Sequence changes in a minibinder against a Dyadobacter Hsp90 ATPase activator homologue

The target is the Activator of Hsp90 ATPase homologue 1/2-like C-terminal domain-containing protein from Dyadobacter.

Target sequence: MARKLVQKSISINASAERIWRVITEAQYNVVWLAALGRRKIAQTDWQEGSKAVFVDDAQTGLITRIRVARPFEKIRMQNVGMITNGVEDYESDDAKESREFFEQYLLTPEDGSVRMRVEVTVEDDFCNEVSACWANALEVIKELAESQAPDGMC

Starting binder sequence: GPQIYLDMMKNMEKMRQKAKKKFKEEMKAAGKEDDDSEEGKKAEREYVKVRMMRLLNINLMNLP

The predicted pose of the binder on its target:
Amino acid sequence: MARKLVQKSISINASAERIWRVITEAQYNVVWLAALGRRKIAQTDWQEGSKAVFVDDAQTGLITRIRVARPFEKIRMQNVGMITNGVEDYESDDAKESREFFEQYLLTPEDGSVRMRVEVTVEDDFCNEVSACWANALEVIKELAESQAPDGMC
Amino acid sequence: GPQIYLDMMKNMEKMRQKAKKKFKEEMKAAGKEDDDSEEGKKAEREYVKVRMMRLLNINLMNLP
């Protein structure tokens, strides 16, 4: 299966801490995940080494491992299996092939702002479409992060 | 807003059309060009469904 790496970034006028909340907190992430067609919730503590299970209402989705978690800086998730109607699958050919796929977010300071970069493994045939969806999702992340954030509340 | 949802739906439809094109290419390579019968149409629909489900599961997307 041919694979490509989608890389997109956006400059965000918010603290890395604020952006981290937008990425990891359900009240925010459900909004920008919709731009990717993702009607799933994350069941994870967002800690390095933990599982992160992304499931819909039917308990169907993806099982990942958080390989890197540096708060306010980096998250890297590697696919390790799939879950279907609550049944975990680590050993099928599809599950094993999924291990070649990852999703990574990077936050880098830029002279008064923060650049968020996403890196996502995609099947070669669908690279352009997934890239366009991520460009839109990044715009939504930016909008959420720059909206009335409580970070500096007095 | 609604435009982002519409853009997502448009991109998923483009992916679906690419899967249909891939099916036709595989049939041609196997010497089995398009069969416009109901059996041929059903085979295309099942192939596209399976390919879309694999893509969506790996990238955490849902079928619309």

All structures are computed, and every binding outcome is inferred from them rather than measured.

Trial 1. Ile58Ala/Leu60Gly shortens two residues in the binder's C-terminal loop. Ile58 rests on target Phe101 and hydrogen-bonds through its backbone to target Asn79, while Leu60 lies against target Arg38, Phe54 and Leu62. Predicted affinity after the change stands below that of the starting design, which remains the current lead. The variant cannot be placed reliably. Lost hydrophobic surface or added flexibility could be responsible.

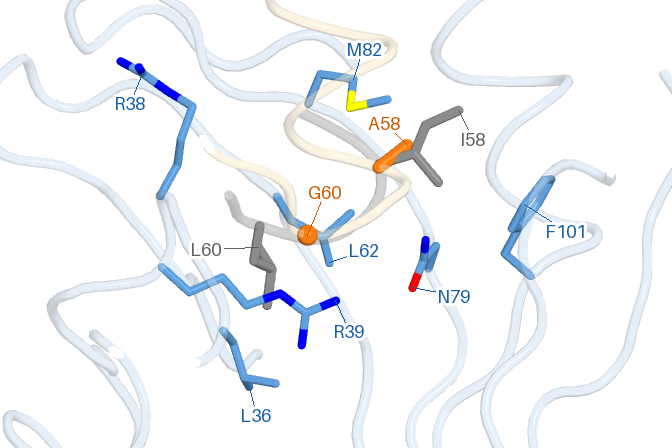
Ile58Ala/Leu60Gly, with old side chains in gray, new ones in orange, and target residues, including Arg38, Leu62, Asn79 and Phe101, in blue. The close-ups each come from a single predicted structure, whose polar contacts are dashed; some don't hold up in repeat predictions, and the text doesn't count them.

Trial 2. Ile4Gln replaces a helix 1 residue that touches target Ala35 and Val140. Here the change keeps predicted binding about steady and is not retained. Gln4 only grazes target Asn136 and Glu143. The binder shifts, and new contacts, including a salt bridge from its Lys22 to target Asp125, may offset those lost.

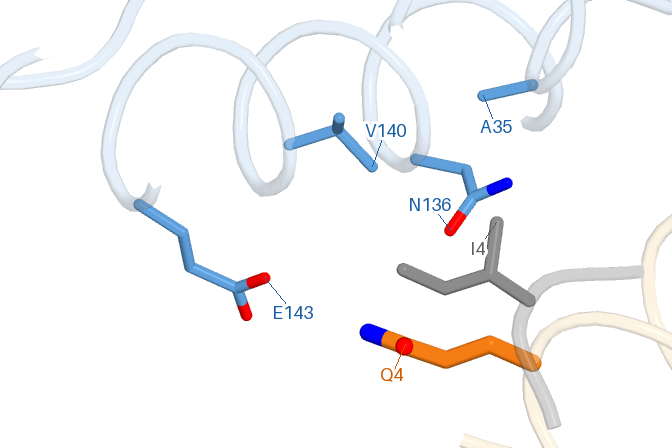
Ile4Gln beside target Ala35, Asn136, Val140 and Glu143.

Trial 3. Met15Leu/Leu60Met alters a helix 1 contact with target Phe126 and Glu129, along with the loop contact with target Arg38, Phe54 and Leu62. Taken together, the changes are predicted to loosen binding and are dropped. No dependable arrangement emerges. Both residues remain hydrophobic, suggesting that shape matters at one site or both.

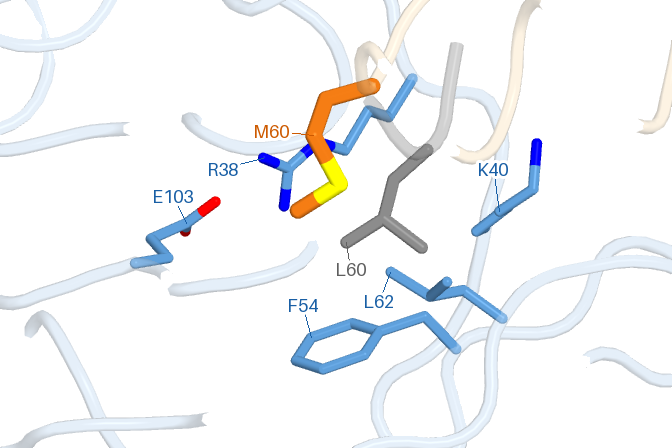
Leu60Met, one of the two changes, beside target Arg38, Phe54 and Leu62.

Trial 4. Met15Asn puts a short amide where methionine meets target Phe126 and Glu129. Computed affinity stands far below that of the current lead, so Met15 stays. The binding geometry is uncertain, but asparagine is probably too short and polar to cover the target's aromatic ring.

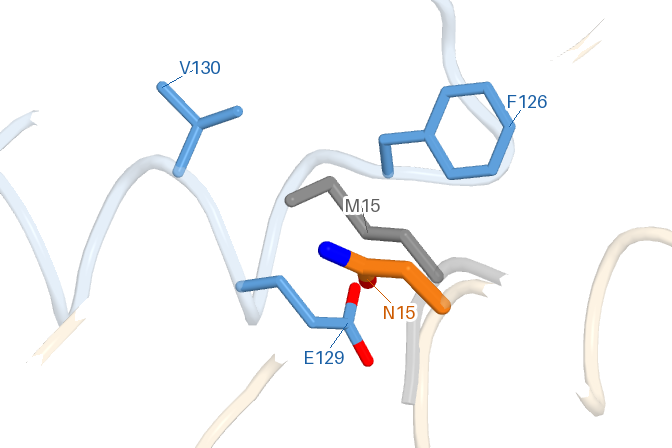
Met15Asn, overlaid on the earlier pose, beside target Phe126, Glu129 and Val130.

Trial 5. Leu60Met by itself replaces the branched side chain against target Arg38, Phe54 and Leu62. Here the change lowers predicted binding and is discarded. The model gives no reliable contacts. Leucine may fit this patch better than flexible methionine, which could also account for the loss in trial 3.

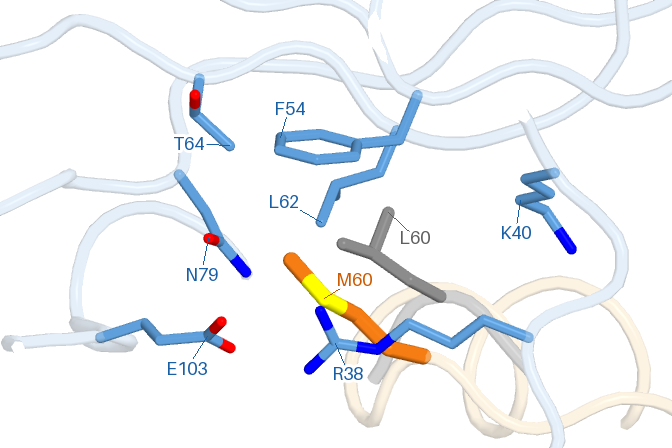
Leu60Met among target Arg38, Lys40, Phe54 and Leu62.

Trial 6. Arg54Phe removes a helix 2 charge that pairs with target Asp94, Glu97 and Glu123; the arginine also touches target Met1. By prediction, this variant may well bind as tightly as the current lead, which is kept. Phe54 lies against target Met1, Met82, Asp94, Glu97 and Ser98, and the binder moves, gaining hydrogen bonds from its Asn11. These contacts may compensate for the salt bridges.

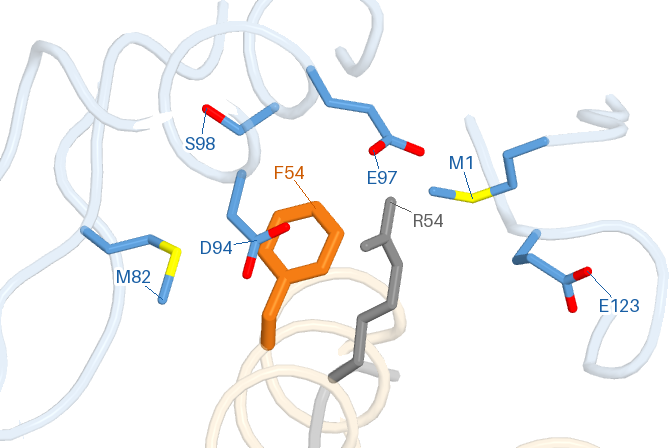
Arg54Phe beside target Met82, Asp94, Glu97 and Glu123.

Trial 7. Met8His changes the helix 1 residue that covers target Ala35, Leu36 and Gly37. Modelled affinity stands below that of the current lead, and Met8 is retained. The variant has no well-defined placement. A rigid, polar ring probably suits this nonpolar stretch less well than methionine does.

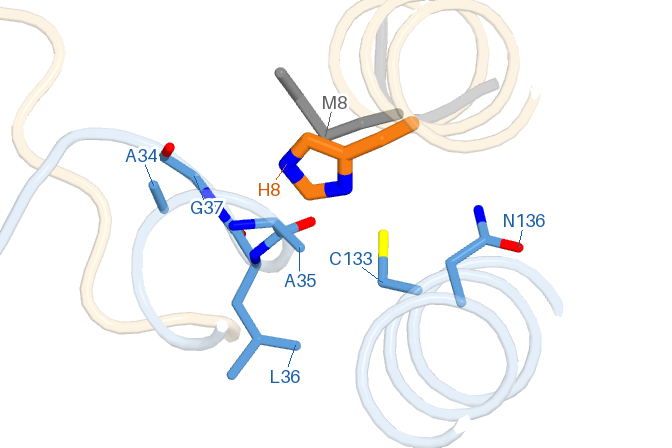
Met8His beside target Ala35, Leu36 and Gly37.

Trial 8. Ile4Thr/Leu60Lys replaces the isoleucine on target Ala35 and Val140 and the leucine on target Arg38, Phe54 and Leu62. Here the pair lowers computed binding and is set aside. New contacts cannot be assigned with confidence. Both changes reduce hydrophobicity, and lysine might repel target Arg38, but their effects are not separated.

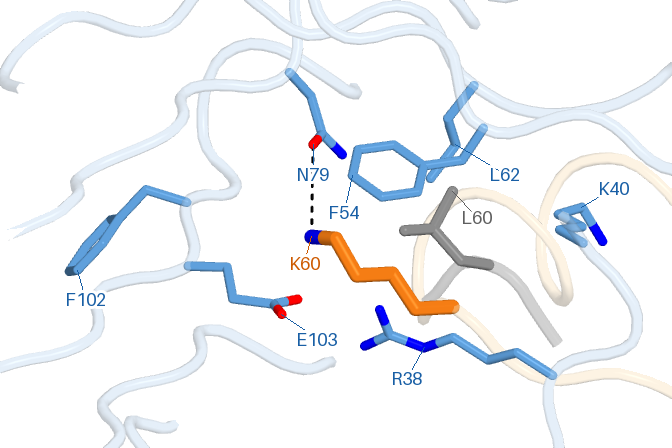
Leu60Lys, one of the two changes, near target Arg38, Lys40, Phe54 and Leu62.

Trial 9. Leu55Ile moves the branch point of a helix 2 side chain that touches target Phe126. Taken alone, the variant is predicted to bind about as tightly as the current lead, and it is not adopted. Ile55 still meets that ring despite a shift in pose, so the isomers appear to serve similarly.

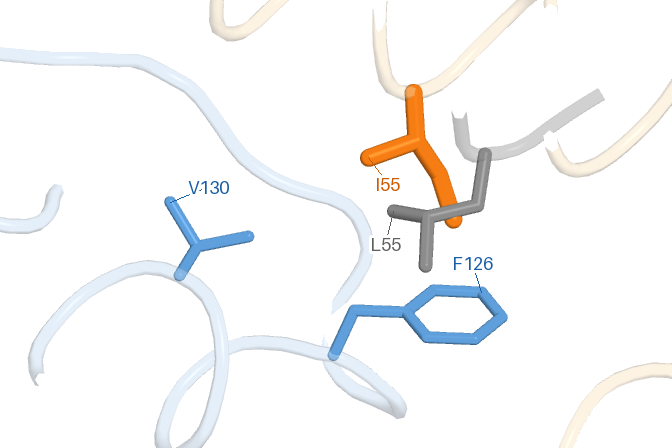
Leu55Ile beside target Phe126 and Val130.

Trial 10. Ile4Glu/Asn11Lys adds two charges to helix 1, where Ile4 contacts target Ala35 and Val140, and Asn11 contacts target Glu129 and Cys133. Predicted affinity stands below that of the current lead, and neither change is kept. No trustworthy complex results. The cost of partly burying either charge may exceed any attraction between lysine and target Glu129.

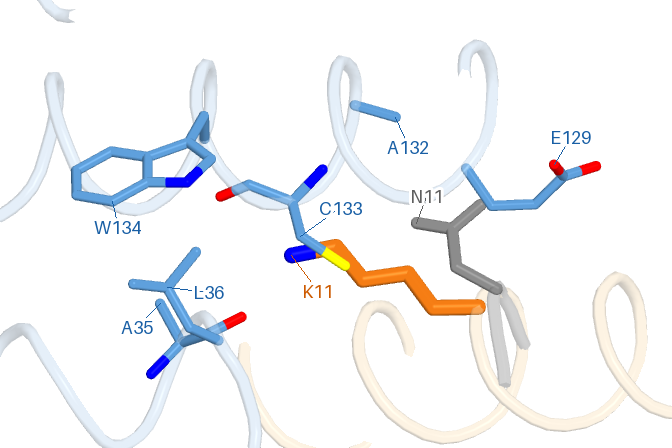
Asn11Lys, overlaid on the earlier pose, near target Leu36, Glu129 and Cys133.

Trial 11. Ile58Ala/Asn59His changes adjacent loop residues. Ile58 contacts target Phe101 and Asn79, while Asn59 hydrogen-bonds to the backbone of target Thr121 and, through its own backbone, to target Arg38. Here the pair lowers expected binding and is dropped. The pose is unresolved, but either change could disturb the seating of the loop.

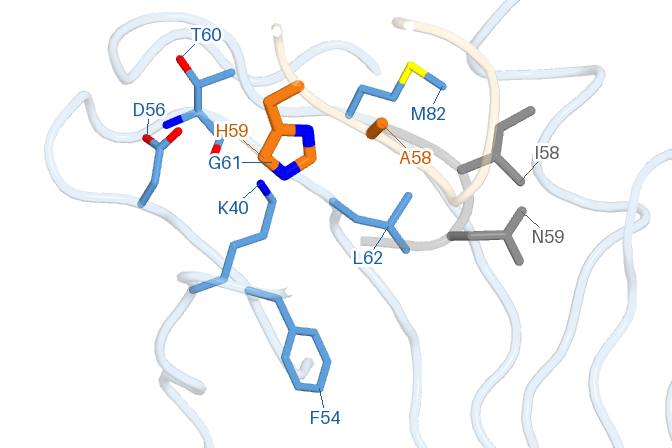
Ile58Ala/Asn59His, overlaid on the earlier pose, near target Lys40, Phe54, Asp56 and Leu62.

Trial 12. Leu55Glu introduces a carboxylate where leucine touches target Phe126. Taken alone, the variant is predicted to bind far more tightly than the current lead, and replaces it. Glu55 lies against target Val122, Glu123 and Phe126 and hydrogen-bonds to the Glu123 backbone, a bond that may outweigh repulsion between the two acids. Repositioning of the binder may also contribute: its Val50 and Met53 reach target Asp94 and Gly61, respectively, its Leu56 backbone bonds to target Arg38, and its Ile58 leaves target Phe101 and Asn79.

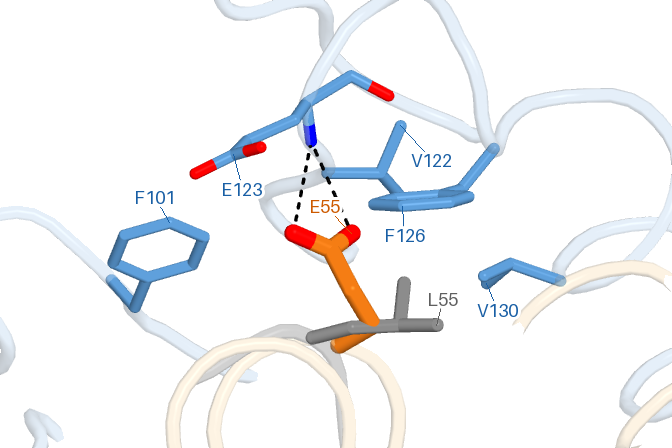
Leu55Glu, with the old binder overlaid on the new pose, beside target Val122, Glu123 and Phe126.

Trial 13. Glu55Tyr substitutes an aromatic ring for the acid bonded to the backbone of target Glu123. Computed affinity stands far below that of the current lead, so Glu55 stays. In a shifted pose, Tyr55 touches target Phe126 and Val130, and its backbone bonds to target Arg38. Like leucine and isoleucine, it lacks the bond to target Glu123, which suggests that packing alone is a poor substitute.

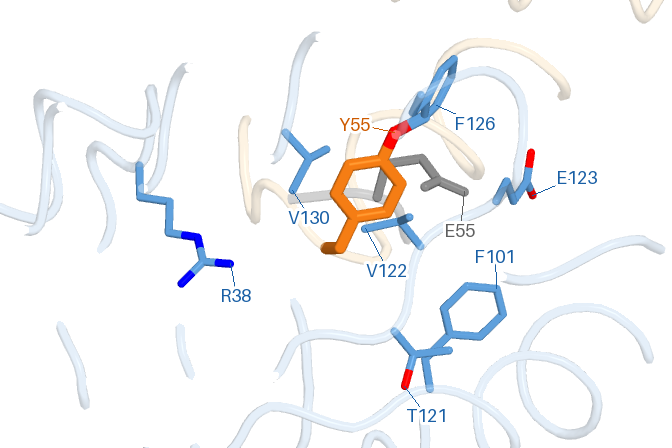
Glu55Tyr among target Arg38, Glu123, Phe126 and Val130.

Trial 14. Met12Leu alters a helix 1 residue that just brushes target Gly37. Here the change raises predicted binding and is carried forward. Leu12 makes the same marginal contact, and binder Ile4 leaves target Ala35, so the contacts do not explain the gain. Leucine might stabilize the binder's own helix.

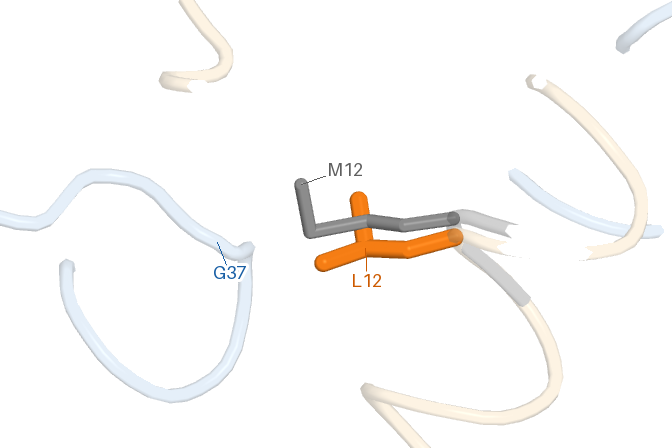
Met12Leu near target Gly37.

Trial 15. Asp7Asn neutralizes a helix 1 residue that now only skims target Asn136. Taken alone, the variant is expected to bind far less tightly than the current lead and is rejected. Asn7 keeps the faint contact, while binder Asn57 and Asn59 lose hold of target Lys40. Nothing local accounts for so large an effect.

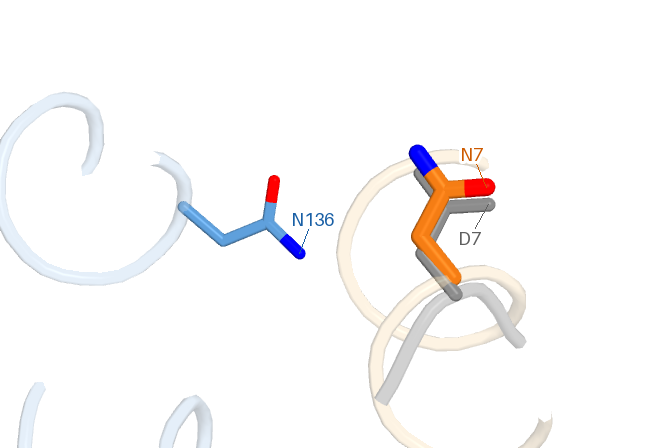
Asp7Asn near target Asn136.

Trial 16. Leu60Glu places an acid at a loop position that has no persistent target contact in the current lead. Predicted affinity falls far below that of the lead, and Leu60 is kept. Glu60 finds no stable partner either, and the backbone of binder Arg54 loses a hydrogen bond to target Asn79. The cause is unclear, though an altered loop conformation is possible.

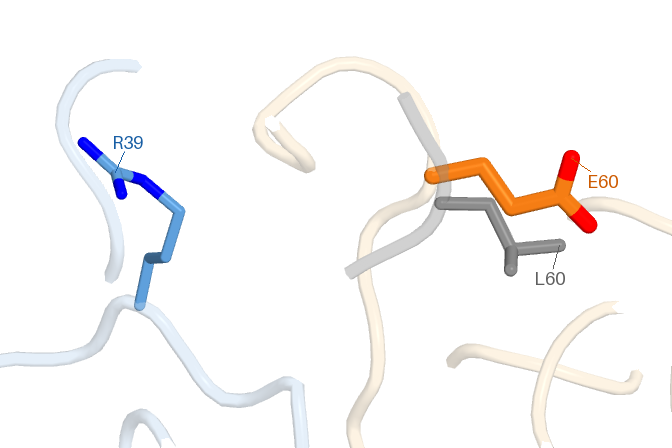
Leu60Glu with target Arg39.

Trial 17. Met53Leu/Ile58Val changes a helix 2 residue on target Lys40 and Gly61 and a loop residue on target Gly37. Here the pair raises modelled binding, and the variant becomes the current lead. Leu53 meets target Thr60, while Val58 stays on target Gly37. Binder Met15 gains contact with target Val130, binder Arg54 with target Phe101, and binder Lys22 forms a salt bridge with target Asp125, although other contacts lapse. Better overall seating may explain the gain, which cannot be assigned to either change.

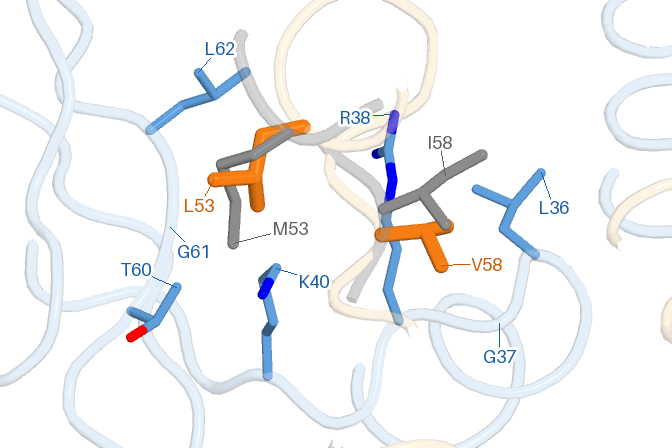
Met53Leu/Ile58Val beside target Gly37, Lys40, Thr60 and Gly61.

Trial 18. Met61Asp replaces a loop residue with no lasting target contact. Taken alone, the variant is predicted to bind far less tightly than the current lead and is discarded. It cannot be positioned reliably, and contacts offer no explanation. As at position 60, an acid may disfavor the loop's bound shape.

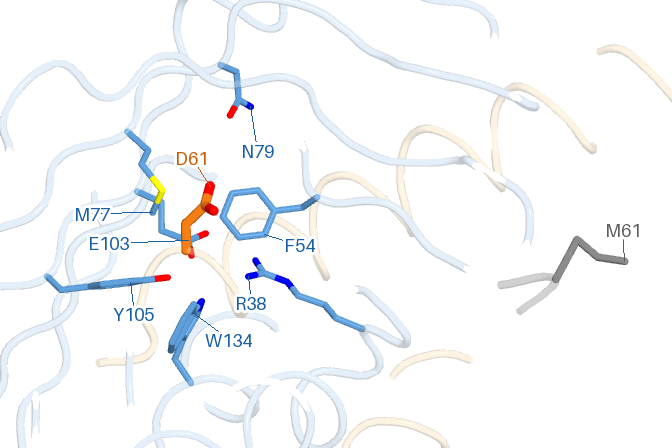
Met61Asp, overlaid on the earlier pose, with target Arg38, Phe54, Glu103 and Trp134.

Trial 19. Lys22Val changes a helix 1 residue that forms salt bridges with target Glu123 and Asp125 and leans on target Phe126. Computed affinity stands below that of the current lead, so Lys22 stays. Val22 scarcely reaches target Met1 and Asp125, and the loss of charge and length probably explains the decline.

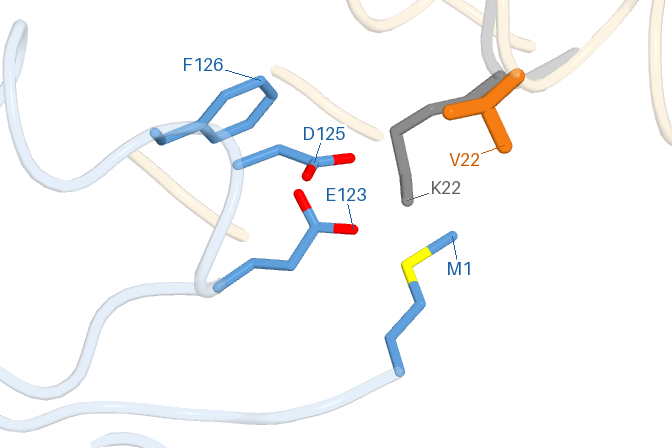
Lys22Val near target Met1, Glu123, Asp125 and Phe126.

The best design overall comes from trial 17 and carries Met12Leu/Met53Leu/Leu55Glu/Ile58Val. Its interface is modelled with confidence, and its predicted binding is far stronger than that of the starting design.

Final binder sequence: GPQIYLDMMKNLEKMRQKAKKKFKEEMKAAGKEDDDSEEGKKAEREYVKVRMLRELNVNLMNLP

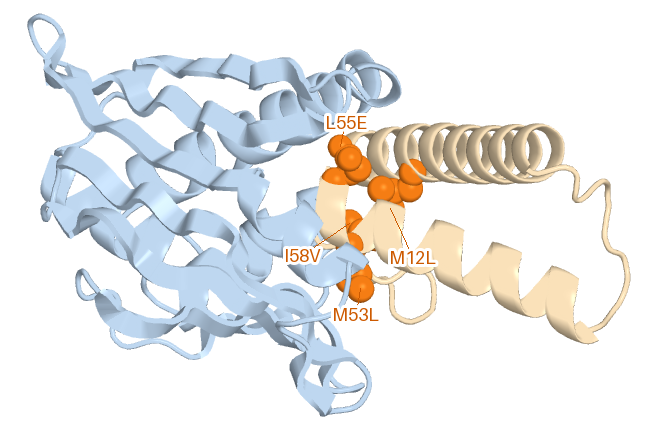
The final complex, with the target in pale blue, the binder in pale orange and the changed side chains as orange spheres.

The predictions favor a binder that covers target Phe126 and engages the acids around it. Glutamate at binder position 55, bonded to the backbone of target Glu123, gives the largest gain. Binder Met15 supplies a long hydrophobic side chain for target Phe126 and Val130, and binder Met8 does likewise for target Ala35 to Gly37. Binder Lys18, Lys22 and Arg54 pair with target acids, although Lys18 is untested and phenylalanine serves about as well at position 54 in the starting design.

Elsewhere in the binder, the predictions favor Asp7, Leu12, the Leu53/Val58 combination, and hydrophobic Leu60 and Met61, even though several of these hardly contact the target. They disfavor the polar replacements tried at positions 8 and 15, a short nonpolar residue at 22, a purely packing side chain at 55, and acids at 60 or 61.